# Mutating a minibinder against a Clostridiales LysM protein

The starting design was a 64-residue helical minibinder set against a LysM peptidoglycan-binding domain-containing protein from a Clostridiales bacterium. All structures and binding effects described here came from computation, not measurement.

Target sequence: MLEKRSAKFHRVEKGQTLADIAAYYSTSVYLLVKENGLKCPIFVGQVLIVPKERGNLYVVKEGDTKTLLCGSAERYEKLNGKSFYIGMRVLLQ

Starting binder: SRLTYFEALMILGNRAEKALQDALEFPPGMSPSEKQKYAEAWVEKNGPEIIQRILEADAKEANQ

Structure prediction before any mutation:
């Protein structure tokens, strides 16, 4: 989409969370954590690999299911992990 | 049982991340690789208590 959001690396800035970074690059927090092997909070100056999987971000609403949003639970979980709750921002294909 | 950092992040989102980021302090003079190791050890030791306090606060509010 926007060319500046196609970057492969991101340096963490003051006040940024994983959710902020995932939203900016149109990817999921799950993929950010998985791609970078994160086991602790991110810190200023840390360089993160931006996942290749990018697409439409959607906020889960009442009545949604993994299958309705992504076609199957398996496809959903490959992009977003096993968590699913109202208000969660998720990556669609 | 206790949630891992990853599970807490997936379930609690920004609240868990912000709480842990605010509590974590690095000794001066650390390189990025030193910060990584320090933060990993720190969150393994201290993270569960902080996450539990958030969960308890949510449960108390839900009973109101």

The binder's first helix lay against target helix residues V29, Y30 and V33 and reached target K39 to P41. Its second helix hydrogen-bonded to the target's Q16 to L18 stretch and to I42. A binder loop and the third helix covered target loop residues K39 to F43.

## 1. Positions 11 and 21

The first variant changed I to V at position 11 and Q to E at position 21. I11 had grazed target Y85, and Q21 had hydrogen-bonded to the backbone of target Q16 and I42. The resulting binder was predicted to be much looser than the starting design. No reliable pose emerged. Glutamate lacks glutamine's hydrogen-bond donor and may have placed a charge against backbone carbonyls, although neither mutation was tested alone.

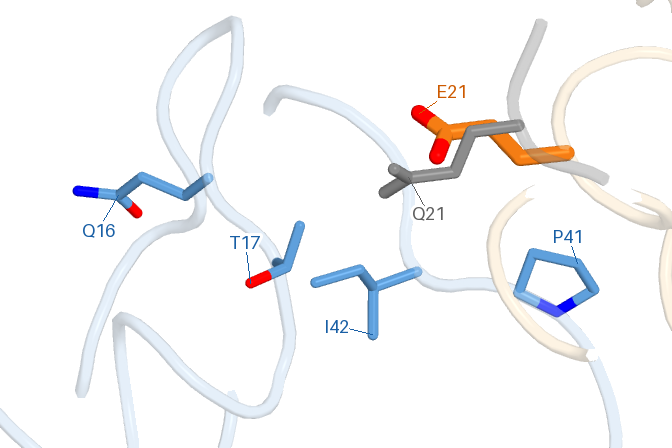
Q to E at position 21, with the old side chain in gray, the new one in orange, and target Q16, T17, P41 and I42 in blue. Only one of the repeated predictions is pictured each time, with dashes for its possible hydrogen bonds; the discussion ignores those that don't recur across predictions.

## 2. Positions 35, 39 and 43

Three mutations altered the third helix: K to M at position 35, A to L at position 39 and V to L at position 43. K35 had rested on target F43, A39 on C40, and V43 on C40 and P41. This was likely a poorer binder than the running best. It could not be placed with confidence, perhaps because the larger leucines crowded the target loop.

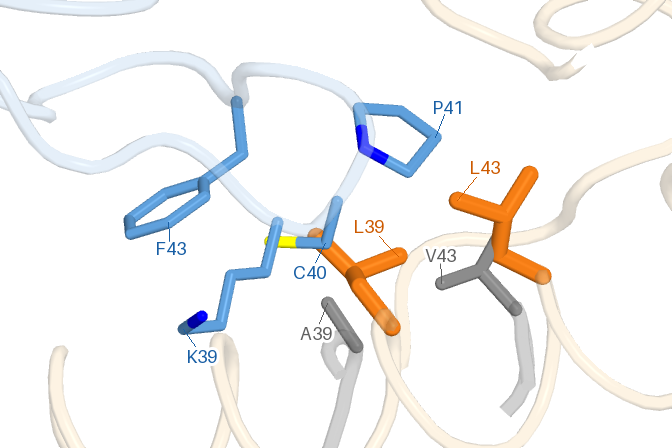
V to L at position 43 and A to L at position 39, beside target K39, C40, P41 and F43.

## 3. Positions 21 and 39

This variant combined Q to M at position 21 with A to G at position 39, replacing the glutamine bonded to the target backbone and the alanine against target C40. According to the structural model, the pair increased binding, and both were carried forward.

M21 lay against target P41, while G39 only brushed C40. Binder Y5, L24 and P32 gained contacts with target L38, P41 and F43, respectively, and binder L9, K18 and L20 each lost one. A flexible nonpolar chain beside the proline and less bulk beside the cysteine may together have allowed a closer fit.

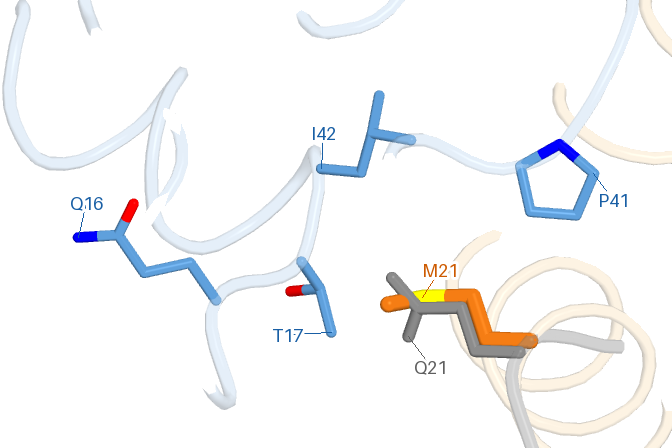
Q to M at position 21, near target Q16, T17, P41 and I42.

## 4. Positions 6, 24 and 26

The mutations were F to E at position 6, L to G at position 24 and F to I at position 26. F6 had covered target Y30 and V33, L24 had met P41, and F26 had met F43. Predicted binding was far weaker than for the running best. The model found no dependable pose, plausibly because three hydrophobic contacts were disturbed at once, one by a charge.

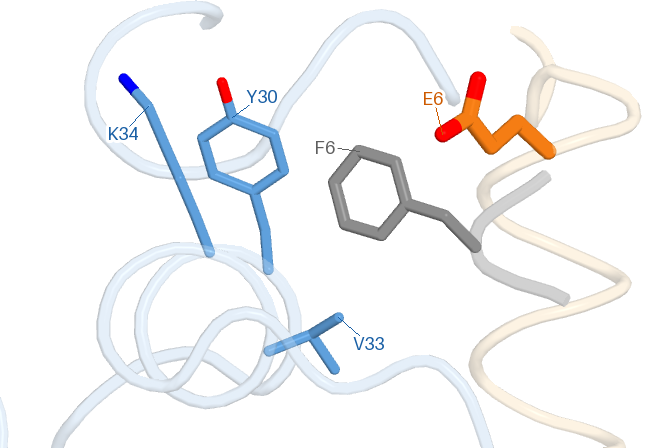
F to E at position 6, overlaid on the earlier design's pose beside target Y30, V33 and K34.

## 5. Positions 5, 6 and 14

This variant carried Y to F at position 5, F to L at position 6 and N to D at position 14. Y5 had spanned target L38 to P41 and hydrogen-bonded to the C40 backbone. F6 had contacted target Y30 and V33, and N14 by now only skimmed T17. The result was likely a better binder, and it became the running best.

F5 kept the packing without the hydrogen bond, suggesting that the ring mattered more than the hydroxyl. L6 additionally reached target K34 and may have fitted that helix better, while D14 stayed marginal. The gain could not be assigned to one mutation.

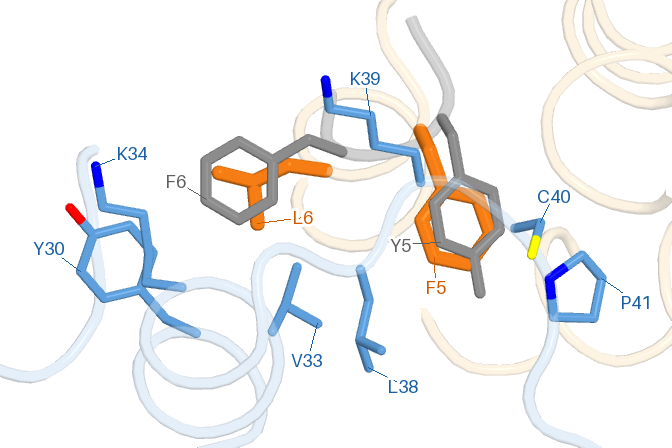
Y to F at position 5 and F to L at position 6, against target Y30, V33, K34 and L38 to P41.

## 6. Positions 5, 10 and 17

The changes were F to V at position 5, M to F at position 10 and E to V at position 17. F5 had covered target L38 to P41, and M10 had covered V29 and Y30. E17 had lain along target T17 and L18, hydrogen-bonding to the L18 backbone. In the model, these mutations sharply decreased binding. No credible complex formed. Valine could supply neither the ring's broad surface nor the glutamate's hydrogen bond, which may explain the loss.

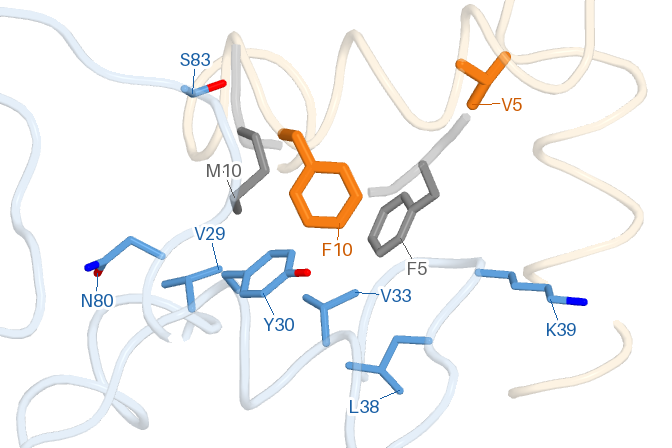
M to F at position 10 and F to V at position 5, overlaid on the earlier pose near target V29, Y30, V33, L38 and K39.

## 7. Positions 11 and 56

This variant paired I to R at position 11 with E to D at position 56. I11 had lightly touched target S83 and Y85, and E56 had no lasting target contact. The resulting binder was predicted to be tighter than the running best, and both mutations were kept. R11 touched the same residues just as lightly and D56 made no steady contact, so the contacts did not explain the gain.

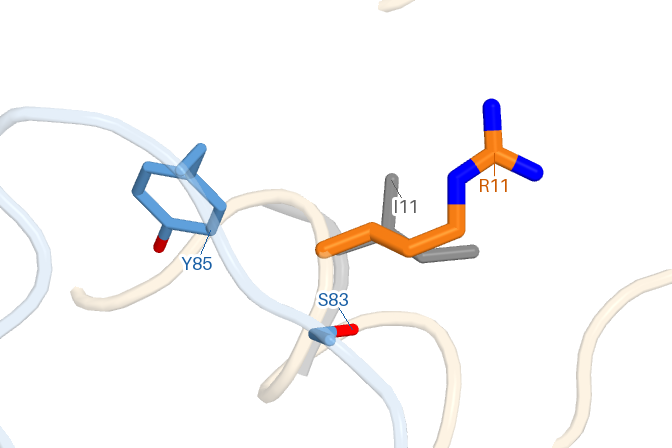
I to R at position 11, near target S83 and Y85.

## 8. Positions 12 and 24

Next came L to E at position 12 and L to I at position 24. L12 had grazed target Y85, and L24 had rested on P41. This was likely a much poorer binder than the running best. I24 still met P41, but E12 had no stable partner. Binder F5 gained target L18 while binder L6 lost target K34, hinting that the first helix had shifted.

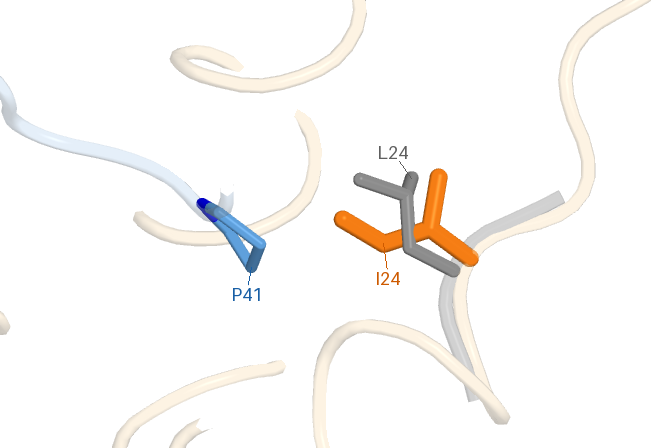
L to I at position 24, beside target P41.

## 9. Positions 6 and 17

The mutations were L to Y at position 6 and E to I at position 17. L6 had contacted target Y30, V33 and K34, and E17 had bonded to the target L18 backbone. According to the model, binding decreased greatly. The pose was unresolved, as in variant 6, which had also removed E17. Losing that polar anchor was a plausible cause, though the tyrosine could have contributed.

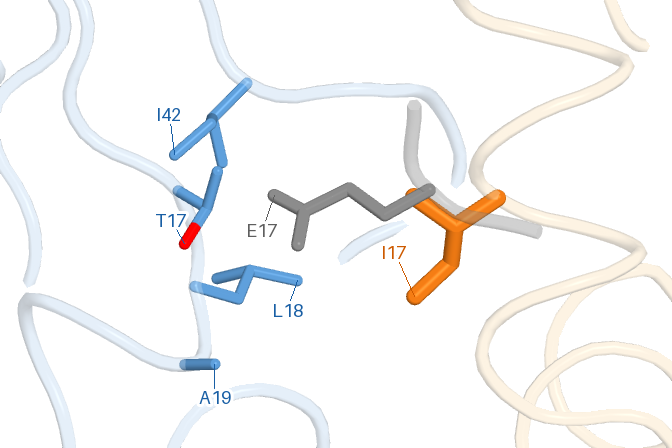
E to I at position 17, near target T17, L18, A19 and I42.

## 10. Positions 11 and 21

This variant introduced R to Y at position 11 and M to I at position 21. R11 had skirted target S83 and Y85, and M21 had packed against P41. It was computed to bind far more loosely than the running best. Y11 remained peripheral, I21 only brushed target Q16, P41 and I42, and binder L6 lost target K34. The branched isoleucine probably lacked methionine's reach.

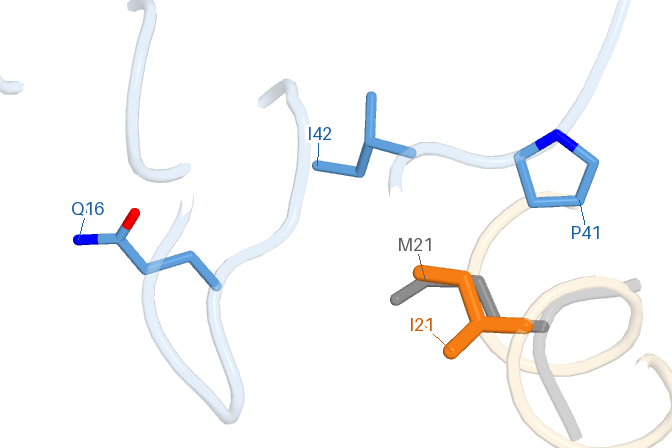
M to I at position 21, near target Q16, P41 and I42.

## 11. Positions 26, 35 and 39

The changes were F to K at position 26, K to G at position 35 and G to F at position 39. F26 and K35 had both leaned on target F43, and G39 had grazed C40. The result was likely a far poorer binder than the running best. F39 met target C40 and binder D14 bonded to target T17, but binder positions 26, 32 and 35 all lost target F43. Uncovering that ring probably outweighed the gains.

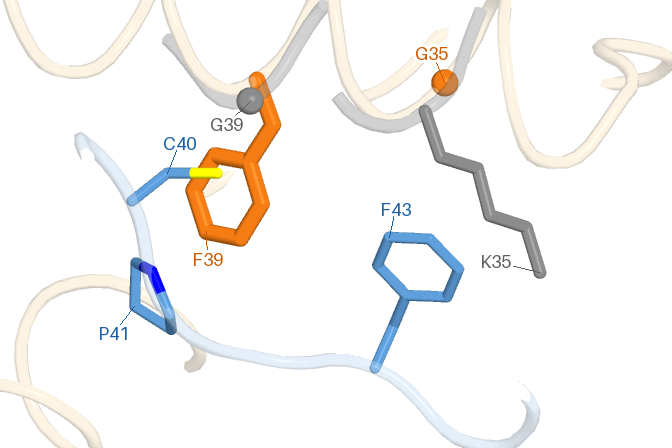
G to F at position 39 and K to G at position 35, beside target C40, P41 and F43.

## 12. Positions 6 and 24

This variant combined L to Y at position 6 with L to V at position 24, replacing the leucines on the target's Y30 to K34 stretch and on its P41. Modelled binding fell steeply relative to the running best. Y6 kept target Y30 and V33 but not K34. V24, apparently too short, lost P41, as did binder L20, and new contacts elsewhere did not compensate.

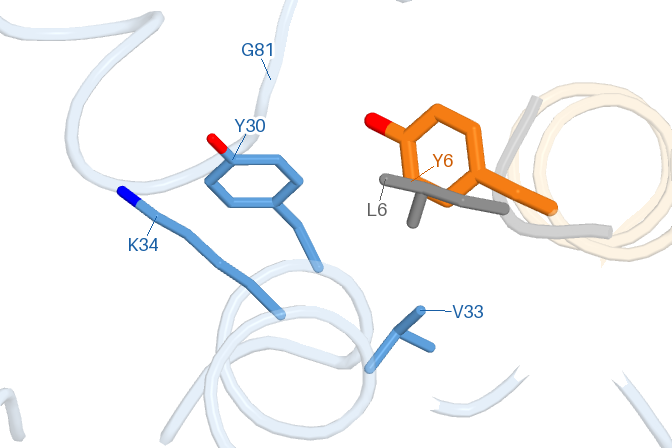
L to Y at position 6, near target Y30, V33, K34 and G81.

## 13. Positions 9 and 11

The mutations were L to K at position 9 and R to F at position 11. L9 had lightly touched target L18 and V33, and R11 had skirted S83 and Y85. The binder was predicted to be much looser than the running best. K9 pressed against target L18 and V29, F11 only grazed Y85, and binder L6 lost target K34. Placing a charge among nonpolar residues may have been costly.

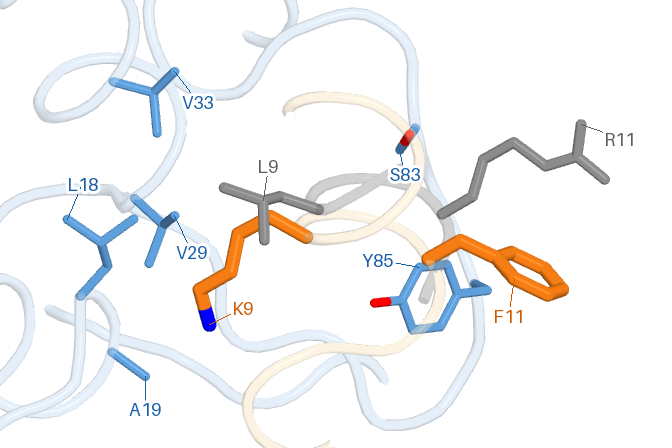
L to K at position 9 and R to F at position 11, near target L18, V29, V33, S83 and Y85.

## 14. Positions 32 and 40

This variant paired P to L at position 32 with E to R at position 40. P32 had contacted target F43, and E40 had contacted K39 and C40. It was likely on par with the running best and was not carried forward. L32 kept target F43 and added G45, while R40 kept only K39. The effects may have cancelled, or both positions may simply have been tolerant.

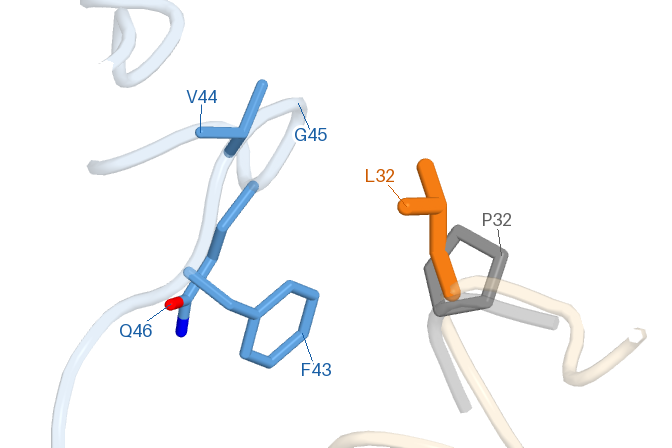
P to L at position 32, beside target F43 to Q46.

## 15. Positions 13 and 40

The changes were G to A at position 13 and E to D at position 40. G13 had brushed target Y85, and E40 had lain against K39 and C40. According to the model, binding dropped far below the running best. No trustworthy pose was obtained. Alanine may have strained the turn between the binder's first two helices, or aspartate may have been too short.

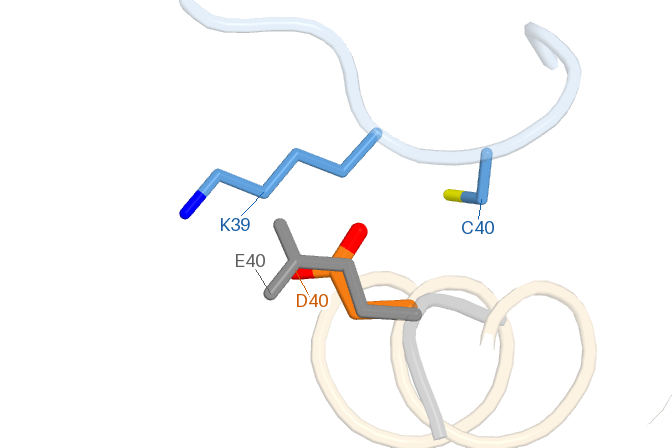
E to D at position 40, overlaid on the earlier pose beside target K39 and C40.

## 16. Positions 5 and 24

This variant carried F to L at position 5 and L to F at position 24. F5 had spanned target L38 to P41, and L24 had rested on P41. It was expected to bind much more weakly than the running best. L5 reached only target K39 and C40, and F24 had no steady contact. Both positions thus lost target P41, a likely source of the decline.

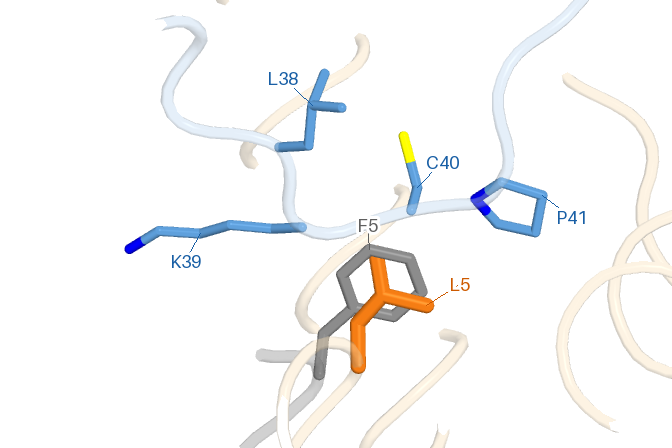
F to L at position 5, against target L38, K39, C40 and P41.

## 17. Positions 26 and 39

The mutations were F to W at position 26 and G to V at position 39. F26 had met target F43, and G39 had grazed C40. This was likely a far poorer binder than the running best. W26 kept target F43 and V39 contacted C40, but binder L24 and P32 lost target P41 and F43, respectively. The added bulk may have pushed the binder off this loop.

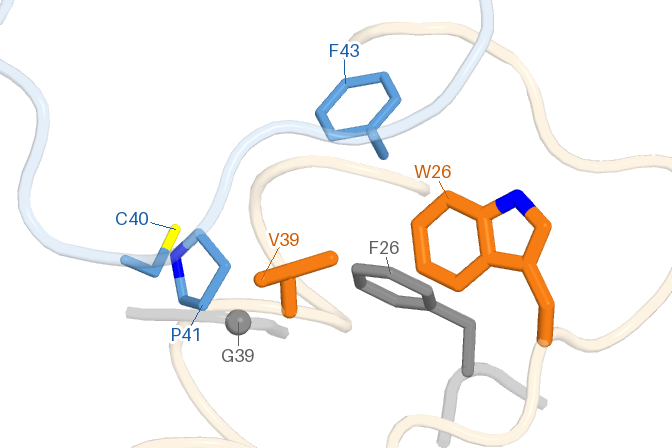
G to V at position 39 and F to W at position 26, beside target C40, P41 and F43.

## The final design

Variant 7, which included the mutations of variants 3 and 5, was the best overall. It had a confidently modelled interface and was predicted to bind far better than the starting design.

Final binder: SRLTFLEALMRLGDRAEKALMDALEFPPGMSPSEKQKYGEAWVEKNGPEIIQRILDADAKEANQ

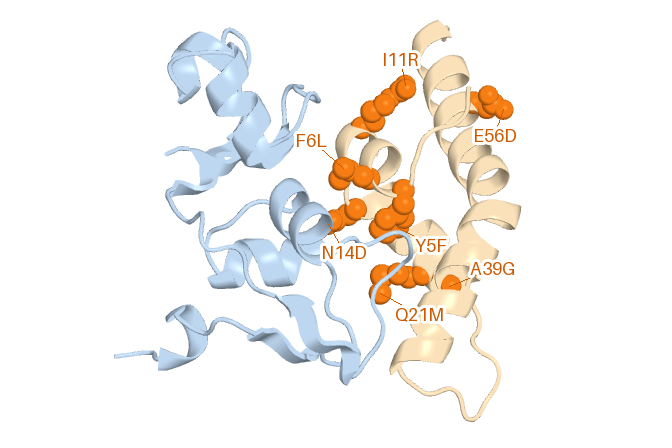
The final complex, with the target in pale blue, the binder in pale orange and side chains that differ from the start as orange spheres.

## What the predictions favored

Because mutations always came in groups, preferences at single positions remained inferences. The predictions favored close nonpolar coverage of the target's L38 to F43 loop. Binder position 5 suited an aromatic ring, while M21 and L24 joined L20 around target P41. Binder F26, supported by P32 and K35, covered target F43. Beside target C40, position 39 suited glycine, with binder E40 and V43 nearby.

Elsewhere, the best design held the target's V29 to K34 helix with binder L6 and M10, the latter also bonding through its backbone to target Y85. Binder E17 supplied a hydrogen bond to the target L18 backbone.

The predictions disfavored variants with bulk at binder position 39, a charge at 6 or 9, tyrosine at 6, a nonaromatic residue at 5, a nonpolar residue at 17, an aromatic residue at 11, or any tested replacement of L24 or F26.